Biochemist: The target is an ester cyclase from Bacteroidota.

Target sequence: MIEKHKEIARLISQRVVNEKDYAAIEEHLTTDYIYHGLGGMMSKTPKGFMEAIKGFHAAIPDLKSEIIDIIGEADRLVLRFNFTGTHKGEFMGFPASGANLHFEGMIMRRFEGEKVAEDWDYFDFPTVVSQIQNSLKVSL

Starting minibinder: MLTPKEEAKLRAKEILEALGLDEDVDYEEAFADDDADPGLSAQRAIMRAIGKRLLKEFLEEEEENQ

Modelled complex:
Amino acid sequence: MIEKHKEIARLISQRVVNEKDYAAIEEHLTTDYIYHGLGGMMSKTPKGFMEAIKGFHAAIPDLKSEIIDIIGEADRLVLRFNFTGTHKGEFMGFPASGANLHFEGMIMRRFEGEKVAEDWDYFDFPTVVSQIQNSLKVSL
Amino acid sequence: MLTPKEEAKLRAKEILEALGLDEDVDYEEAFADDDADPGLSAQRAIMRAIGKRLLKEFLEEEEENQ
Repeated sequence: MIEKHKEIARLISQRVVNEKDYAAIEEHLTTDYIYHGLGGMMSKTPKGFMEAIKGFHAAIPDLKSEIIDIIGEADRLVLRFNFTGTHKGEFMGFPASGANLHFEGMIMRRFEGEKVAEDWDYFDFPTVVSQIQNSLKVSL
Repeated sequence: MLTPKEEAKLRAKEILEALGLDEDVDYEEAFADDDADPGLSAQRAIMRAIGKRLLKEFLEEEEENQ
């Protein structure tokens, strides 16, 4: 089952993030999917996941994800991601800077059968901020 | 009982007050989209407020280093 879960996780990353195929969200997430974010904030539907990803794509239209590592046990995976892209829209309160972004993230993912039921996301936003600020400094 | 939107707004306000950023946020604007996920709206409001403060401080520092 763990190898099937890893296959699904790779499909989600490729189709949703890299190919903007948002139909894959409802295909692979449970209807009562839970997303855990900053400050203990929660989204309780796949719609929230789709809105979040679309927000990233609006700010970083060429966003690409690469899975660097996957560890699994029972019904859970931990994934480590590498992300690249160009800061072309408002993001985290920063207007578009043109910065080349390269940062990591980690997700703990819980499955129910072959569908994702719950995610906890952790991203290296301080690195993103540093890259944006460095770009603004060069452009001044 | 609070609605999910009211709960998210209250939680966002609590965090922003702790950070000294509450007065920088227009909560009616941040939660204006009734179709948006309220938890996501709260996170965006917090991150946007933090980012704007960081940008302001960065620009002020760059001016001082003229």

All structures and outcomes here are computed, not measured in experiments.

The first step mutates the binder with Ala12→Ser, Gln43→Leu, Arg44→Trp and Glu62→Gln. What do the original residues touch?

Structural biologist: On the target, Ala12 grazes Met41, Gln43 and Arg44 hydrogen-bond to the backbone of Leu38 and Glu51 respectively, and Glu62 meets Lys137 and Leu140. The modelled interface holds level, so the starting design remains the baseline. Both hydrogen bonds go, but Leu43 still covers the target's Leu38 and Met41, and nonpolar contact may compensate.

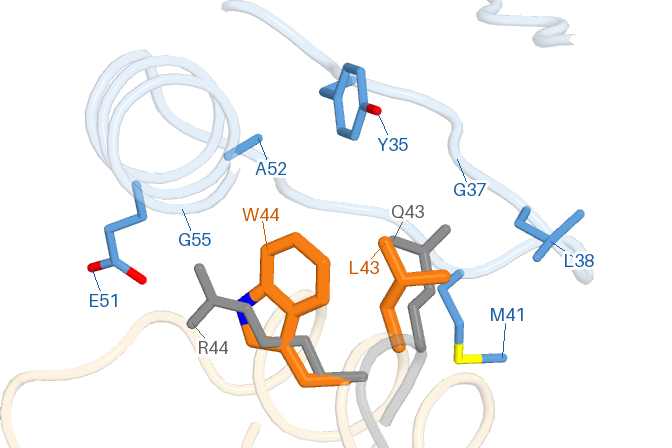
Gln43→Leu and Arg44→Trp near target Leu38, Met41 and Glu51, with old side chains gray, new ones orange and target residues blue. Throughout, dashed lines are the polar contacts of just the one model drawn; the description keeps to bonds found in a majority of the models.

Biochemist: What about Ala8→Met, Glu23→Lys, Ala42→Gly and Gln43→Glu?

Structural biologist: Ala8 skims target Met41, Ala42 and Gln43 rest against it, and loop residue Glu23 has no regular partner. The modelled interface improves, making this the baseline. Met8 now packs against Met41, while Glu43 keeps the backbone bond and adds one to target Tyr35. Binder Arg44 also gains a salt bridge to target Glu90. Any of these could contribute.

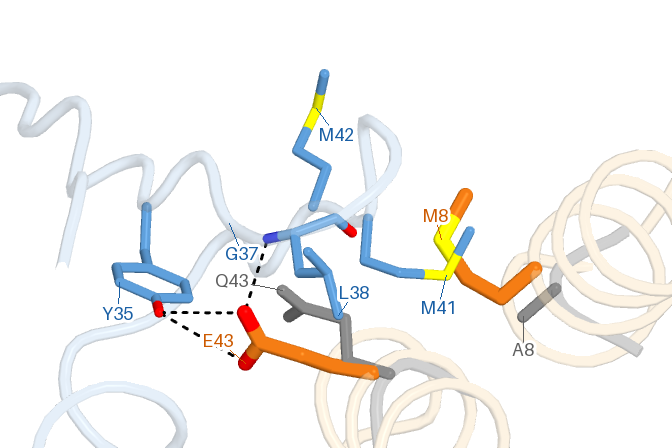
Gln43→Glu and Ala8→Met beside target Tyr35, Leu38 and Met41.

Biochemist: And Ile15→Ser with Gly51→Leu?

Structural biologist: Ile15, in the binder's first helix, lies against target Gly39. Gly51, in its third, just reaches target Met92 and Phe94. The modelled interface deteriorates sharply, and no reliable pose emerges. Leucine may not fit where glycine lets the helix approach closely, though serine also gives up nonpolar surface.

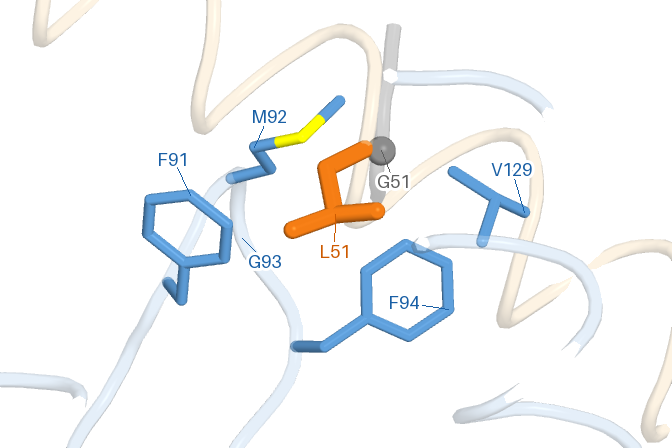
Gly51→Leu overlaid on the baseline pose, near target Met92 and Phe94.

Biochemist: Take Met8→Ile, Arg11→His, Leu55→Ile and Phe58→Leu.

Structural biologist: Met8 and Arg11 flank target Met41, with Arg11 also bonding to the backbone of target Gly39. Leu55 covers the target's Phe94 and Pro95, and Phe58 its Gln133, Leu136 and Lys137. There is a large deterioration. His11 and Ile55 keep those partners, but Ile8 hardly reaches Met41, Leu58 trades Gln133 for Leu140, and Arg44's salt bridge goes. Shorter side chains may fill the site less well.

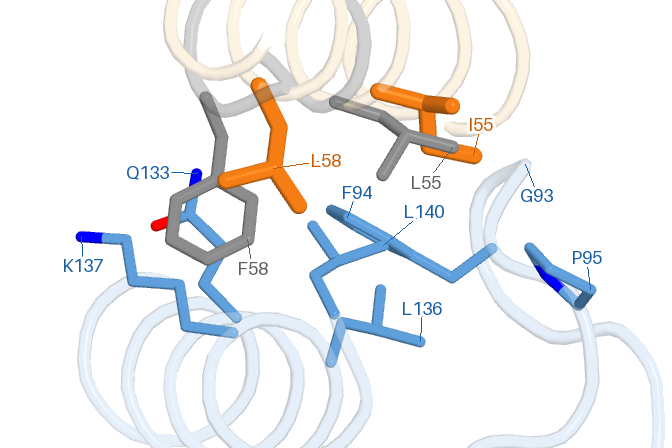
Phe58→Leu and Leu55→Ile with target Phe94, Pro95, Leu136 and Lys137.

Biochemist: How do Gly39→Met, Ile46→Tyr, Arg48→Gln and Leu55→Thr fare?

Structural biologist: Binder Gly39 brushes the target's Met41 and Met42, Ile46 packs against its Leu38 and Met41, Arg48 pairs with its Glu90, and Leu55 covers its Phe94. The modelled interface deteriorates. Met39 finds several partners, including target Tyr35, but the binder shifts and its Met8 and Arg11 lose their hold. Gln48 cannot form a salt bridge, and Thr55 leaves Phe94 for target Gln133. The gains seem not to repay the losses.

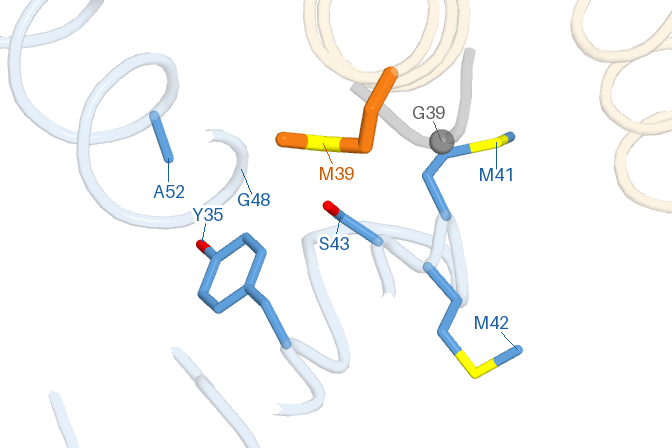
Gly39→Met among target Tyr35, Met41, Met42 and Ser43.

Biochemist: Next come Met8→Asn, Asp35→Arg, Arg48→Tyr and Glu62→Tyr.

Structural biologist: Met8 touches target Met41, Asp35 bonds through its backbone to target Lys47, and Arg48 and Glu62 meet target Glu90 and Lys137. The result is a steep deterioration, with the binder's placement uncertain. Removing Arg48's charge and putting arginine near a lysine are both plausible causes.

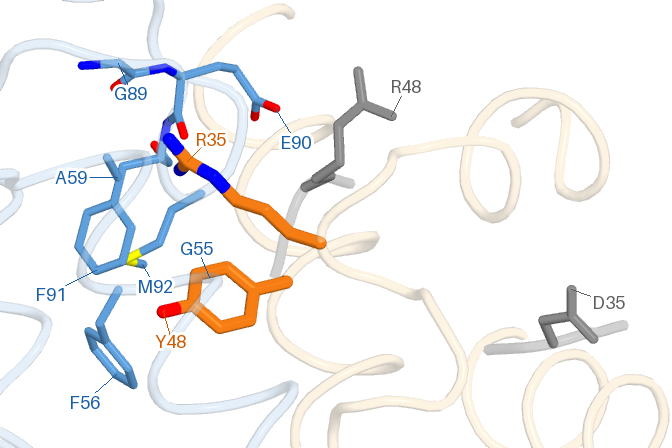
Arg48→Tyr and Asp35→Arg superimposed on the baseline pose, with target Phe56, Glu90 and Met92.

Biochemist: What happens with Arg11→Tyr and Leu55→Val?

Structural biologist: Arg11 contacts the target's Gly39 and Met41, and Leu55 its Phe94 and Pro95. The modelled interface deteriorates badly, leaving no dependable pose. Tyrosine lacks arginine's flexibility, and valine is shorter than leucine and less suited to a helix, so both ends of the interface may suffer.

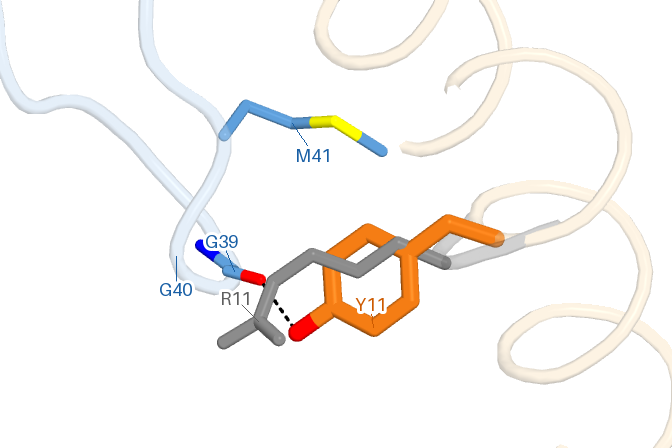
Arg11→Tyr beside target Gly39, Gly40 and Met41.

Biochemist: And Arg11→Leu with Arg44→Glu?

Structural biologist: Arg11 bonds to the target backbone, and Arg44 pairs with target Glu90. Again the deterioration is severe and the pose unresolved. Leucine's side chain cannot hydrogen-bond, and Glu44 would probably repel Glu90.

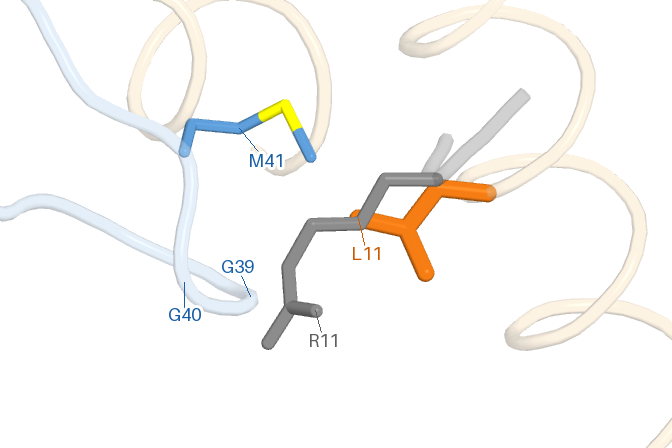
Arg11→Leu placed on the baseline pose, by target Gly39, Gly40 and Met41.

Biochemist: Consider Leu40→Phe, Glu43→Ile, Met47→Trp and Lys52→Leu.

Structural biologist: Leu40 sits against the target's Tyr35, Gly48, Glu51 and Ala52, and Glu43 bonds to its Tyr35 and Leu38. Met47 nestles among target Leu38, Met92 and Phe125, while Lys52 grazes target Met92 and Gly93. The modelled interface is essentially unchanged, and the baseline stays. Trp47 keeps methionine's partners and Phe40 most of leucine's, suggesting room for aromatic rings. Their extra surface may offset Glu43's lost hydrogen bonds.

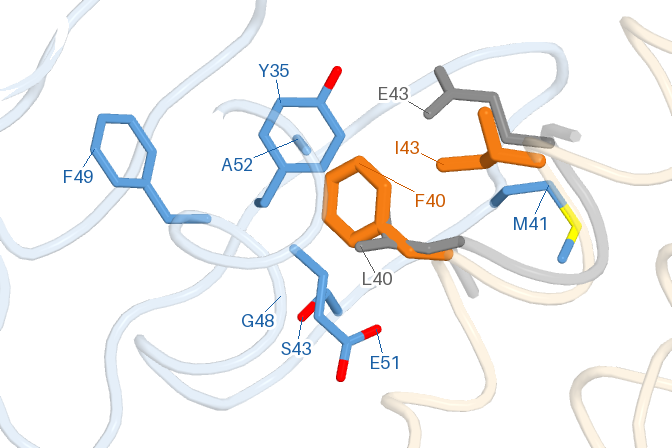
Leu40→Phe and Glu43→Ile near target Tyr35, Met41 and Ala52.

Biochemist: What of Ile15→Leu and Leu40→Ile?

Structural biologist: Ile15 rests on target Gly39, and Leu40 on the patch around target Tyr35 and Ala52. This improves the modelled interface and becomes the baseline. Ile40 keeps the same partners, Leu15 only grazes Gly39, and binder Arg11 loses its bond there, bonding to target Gly40 in this design. The contacts don't explain the gain.

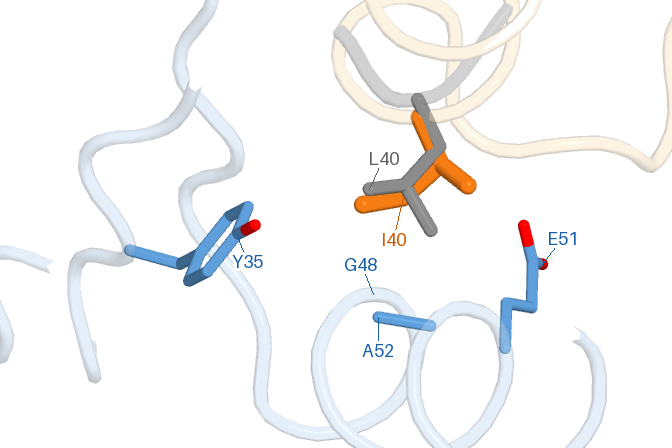
Leu40→Ile against target Tyr35, Gly48, Glu51 and Ala52.

Biochemist: Now Ala12→Trp, Asp35→Tyr, Ala36→Gln and Arg48→Val.

Structural biologist: Ala12 packs against target Met41, loop residues Asp35 and Ala36 lie by target Lys47, and Arg48 pairs with target Glu90. A major deterioration follows, without a trustworthy pose. Tryptophan may crowd Met41, and valine cannot supply the salt bridge.

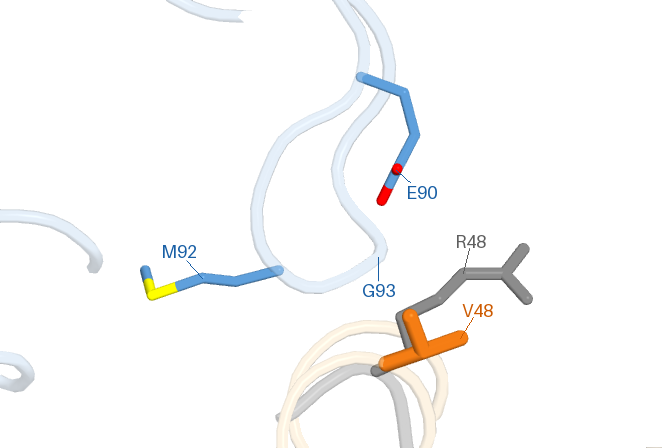
Arg48→Val near target Glu90, Met92 and Gly93.

Biochemist: How about Asp37→Thr with Glu62→Gln?

Structural biologist: Asp37 hydrogen-bonds to target Ser43 and, through its backbone, to target Glu51. Glu62 now has a salt bridge with target Lys137. The modelled interface deteriorates. Thr37 bonds to Glu51 but loses Ser43, and Gln62 touches only target Leu140. Since Gln62 is tolerated in the first step, I suspect Asp37 matters more, though the baseline differs.

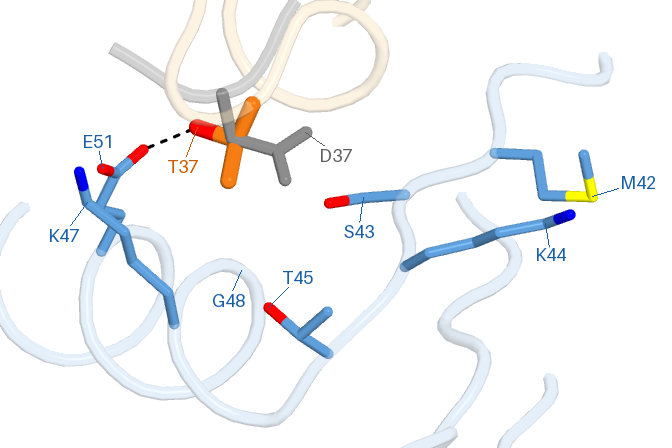
Asp37→Thr with target Ser43, Lys47, Gly48 and Glu51.

Biochemist: Then Leu15→Met, Ile40→Leu, Arg48→Lys and Phe58→Gln?

Structural biologist: Leu15 skims target Gly39, Ile40 covers the target's Tyr35 patch, Arg48 pairs with its Glu90, and Phe58 lies along its Gln133, Leu136 and Lys137. Here too the modelled interface deteriorates. Leu40 loses target Glu51, and Lys48 misses Glu90. Gln58 hydrogen-bonds to Gln133 but abandons the other two residues, probably a poor exchange for an aromatic ring's packing.

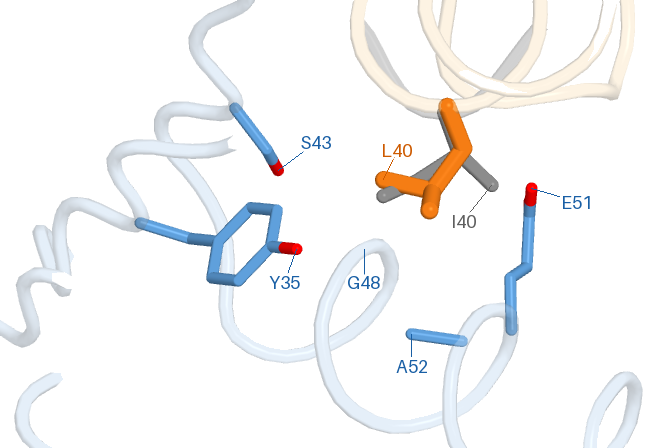
Ile40→Leu beside target Tyr35, Glu51 and Ala52.

Biochemist: What do Asp35→Ser, Ala36→Arg, Glu43→Ile and Ile46→Tyr do?

Structural biologist: Asp35 and Ala36 border target Lys47, Glu43 bonds to target Tyr35 and Leu38, and Ile46 spans target Leu38 and Met41. The combination deteriorates the modelled interface. Ser35 and Arg36 keep the old contacts, but Ile43 forms neither hydrogen bond and Tyr46 loses Met41. Ile43 is tolerated in an earlier combination, so its cost may depend on its neighbours.

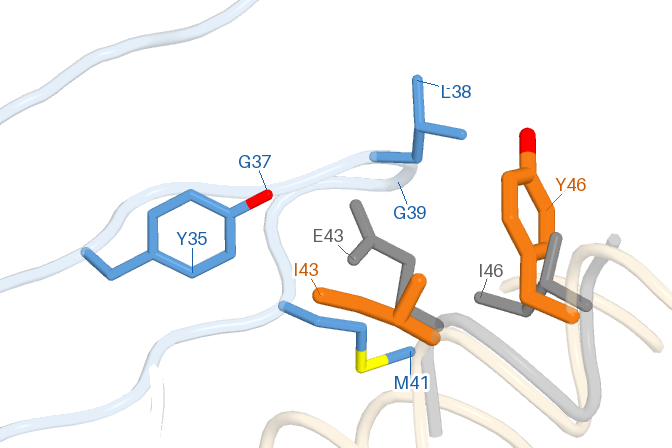
Glu43→Ile and Ile46→Tyr near target Tyr35, Leu38 and Met41.

Biochemist: And Arg48→Lys with Glu62→Met?

Structural biologist: The original residues form salt bridges with target Glu90 and Lys137, respectively. The modelled interface barely changes, and the baseline stands. Both bridges disappear, along with Arg44's, while Met62 packs against target Lys137 and Leu140. So these bridges look dispensable here, perhaps because the added packing compensates.

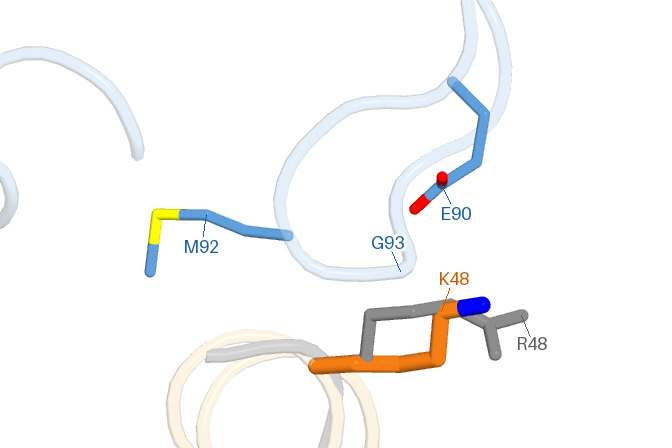
Arg48→Lys by target Glu90, Met92 and Gly93.

Biochemist: Suppose we have Ala36→Asn, Arg44→Ser, Met47→Val and Gly51→Tyr.

Structural biologist: Ala36 grazes target Lys47, and Arg44 pairs with target Glu90. Met47 fills the space among the target's Leu38, Phe91, Met92 and Phe125, with Gly51 beside that Met92. The modelled interface deteriorates drastically, and the binder finds no convincing position. Valine may underfill this hydrophobic site, while tyrosine, like leucine earlier, may be too bulky at 51.

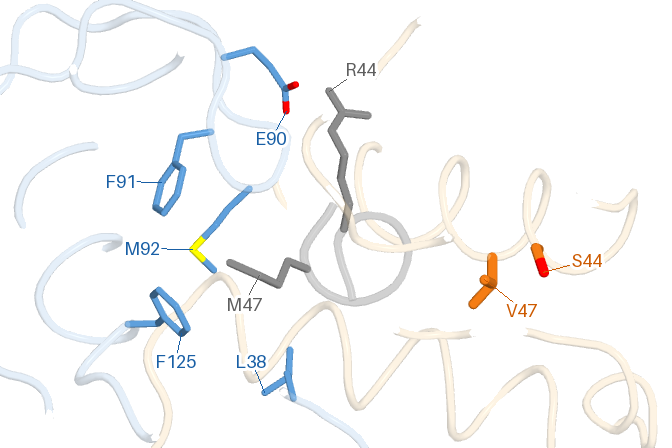
Met47→Val and Arg44→Ser mapped onto the baseline pose, with target Leu38, Glu90, Met92 and Phe125.

Biochemist: What about Met8→Ile, Arg11→Ile, Arg48→Met and Lys52→Asn?

Structural biologist: Met8 and Arg11 pack against target Met41, Arg48 pairs with target Glu90, and Lys52 skims target Gly93. The deterioration is large, and the pose cannot be trusted. Neither replacement for arginine offers a charge or a side-chain hydrogen-bond donor, which may explain it.

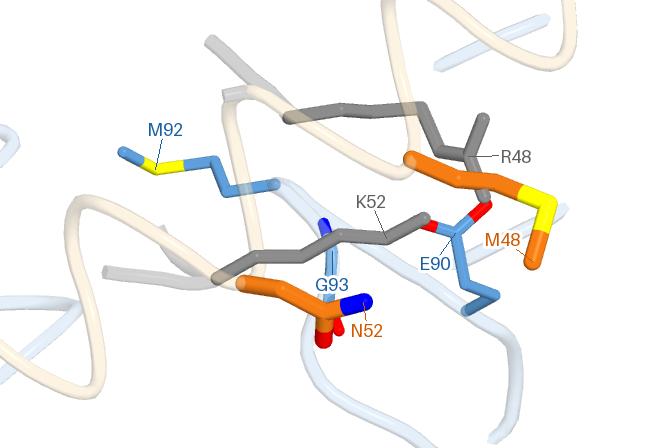
Arg48→Met and Lys52→Asn overlaid on the baseline pose, near target Glu90, Met92 and Gly93.

Biochemist: And Leu55→Ile with Glu62→Asn?

Structural biologist: Leu55 contacts target Phe94, and Glu62 pairs with target Lys137. The modelled interface deteriorates. Ile55 keeps Phe94 and adds target Gly93, but Asn62 merely brushes target Leu140. Unlike methionine, it seems to offer little packing in place of the salt bridge, though isoleucine's branching may also cost something.

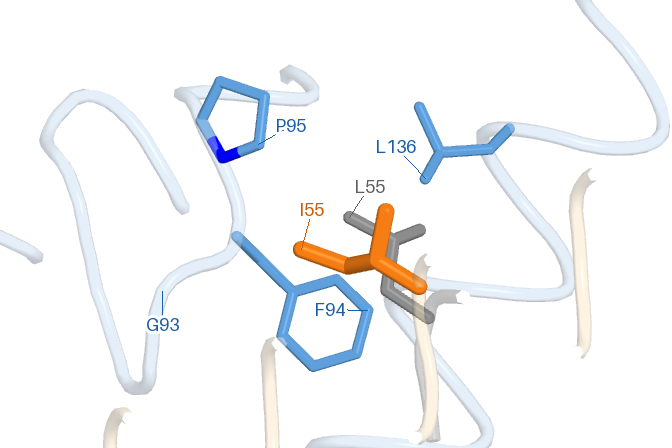
Leu55→Ile beside target Gly93, Phe94 and Pro95.

Biochemist: How do Ala12→Phe, Leu15→Lys, Leu54→Met and Glu62→Arg turn out?

Structural biologist: In that order, the old residues meet the target's Met41, Gly39, Val129 and Lys137. The modelled interface deteriorates greatly. The first three replacements keep their partners, but Arg62 scarcely touches Lys137, binder Phe58 loses it, and Arg11 loses Met41. Like charges may repel at Lys137, and Phe12 may displace Arg11.

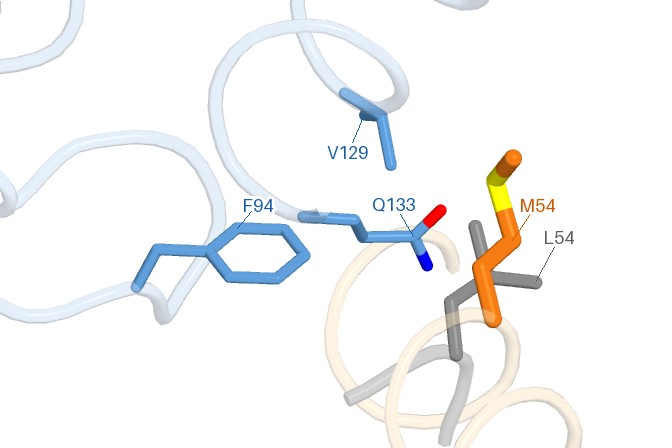
Leu54→Met near target Phe94, Val129 and Gln133.

Biochemist: Which design comes out best overall?

Structural biologist: The one carrying Ala8→Met, Ile15→Leu, Glu23→Lys, Leu40→Ile, Ala42→Gly and Gln43→Glu. Its modelled interface is confidently predicted and greatly improved over the start.

Final sequence: MLTPKEEMKLRAKELLEALGLDKDVDYEEAFADDDADPGISGERAIMRAIGKRLLKEFLEEEEENQ

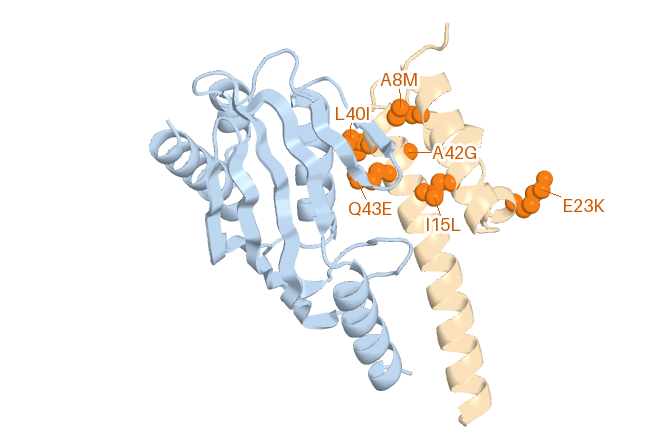
The final complex, with the target pale blue, the binder pale orange and side chains that differ from the start as orange spheres.

Biochemist: So what does this target want from a binder?

Structural biologist: The predictions favor a hydrophobic helix face: Ile40 by the target's Tyr35, Ile46 on its Leu38 and Met41, a large residue like Met47 against its Met92 and Phe125, and Leu54, Leu55 and Phe58 on its Val129, Phe94 and Leu136. From the first helix, they favor Met8 and Arg11 around target Met41.

The favored polar contacts are Asp37 to target Ser43 and Glu43 to target Tyr35 and the Leu38 backbone. Arg44 and Arg48 suit target Glu90, though those bridges can be spared in some combinations. Binder position 62 takes glutamate or methionine against target Lys137.

The predictions argue against replacing the binder's Arg11, adding bulk at 12 or 51, shrinking 47 or 58, or placing like charges opposite target Glu90 and Lys137. Because every step combines mutations, each of these preferences is an inference.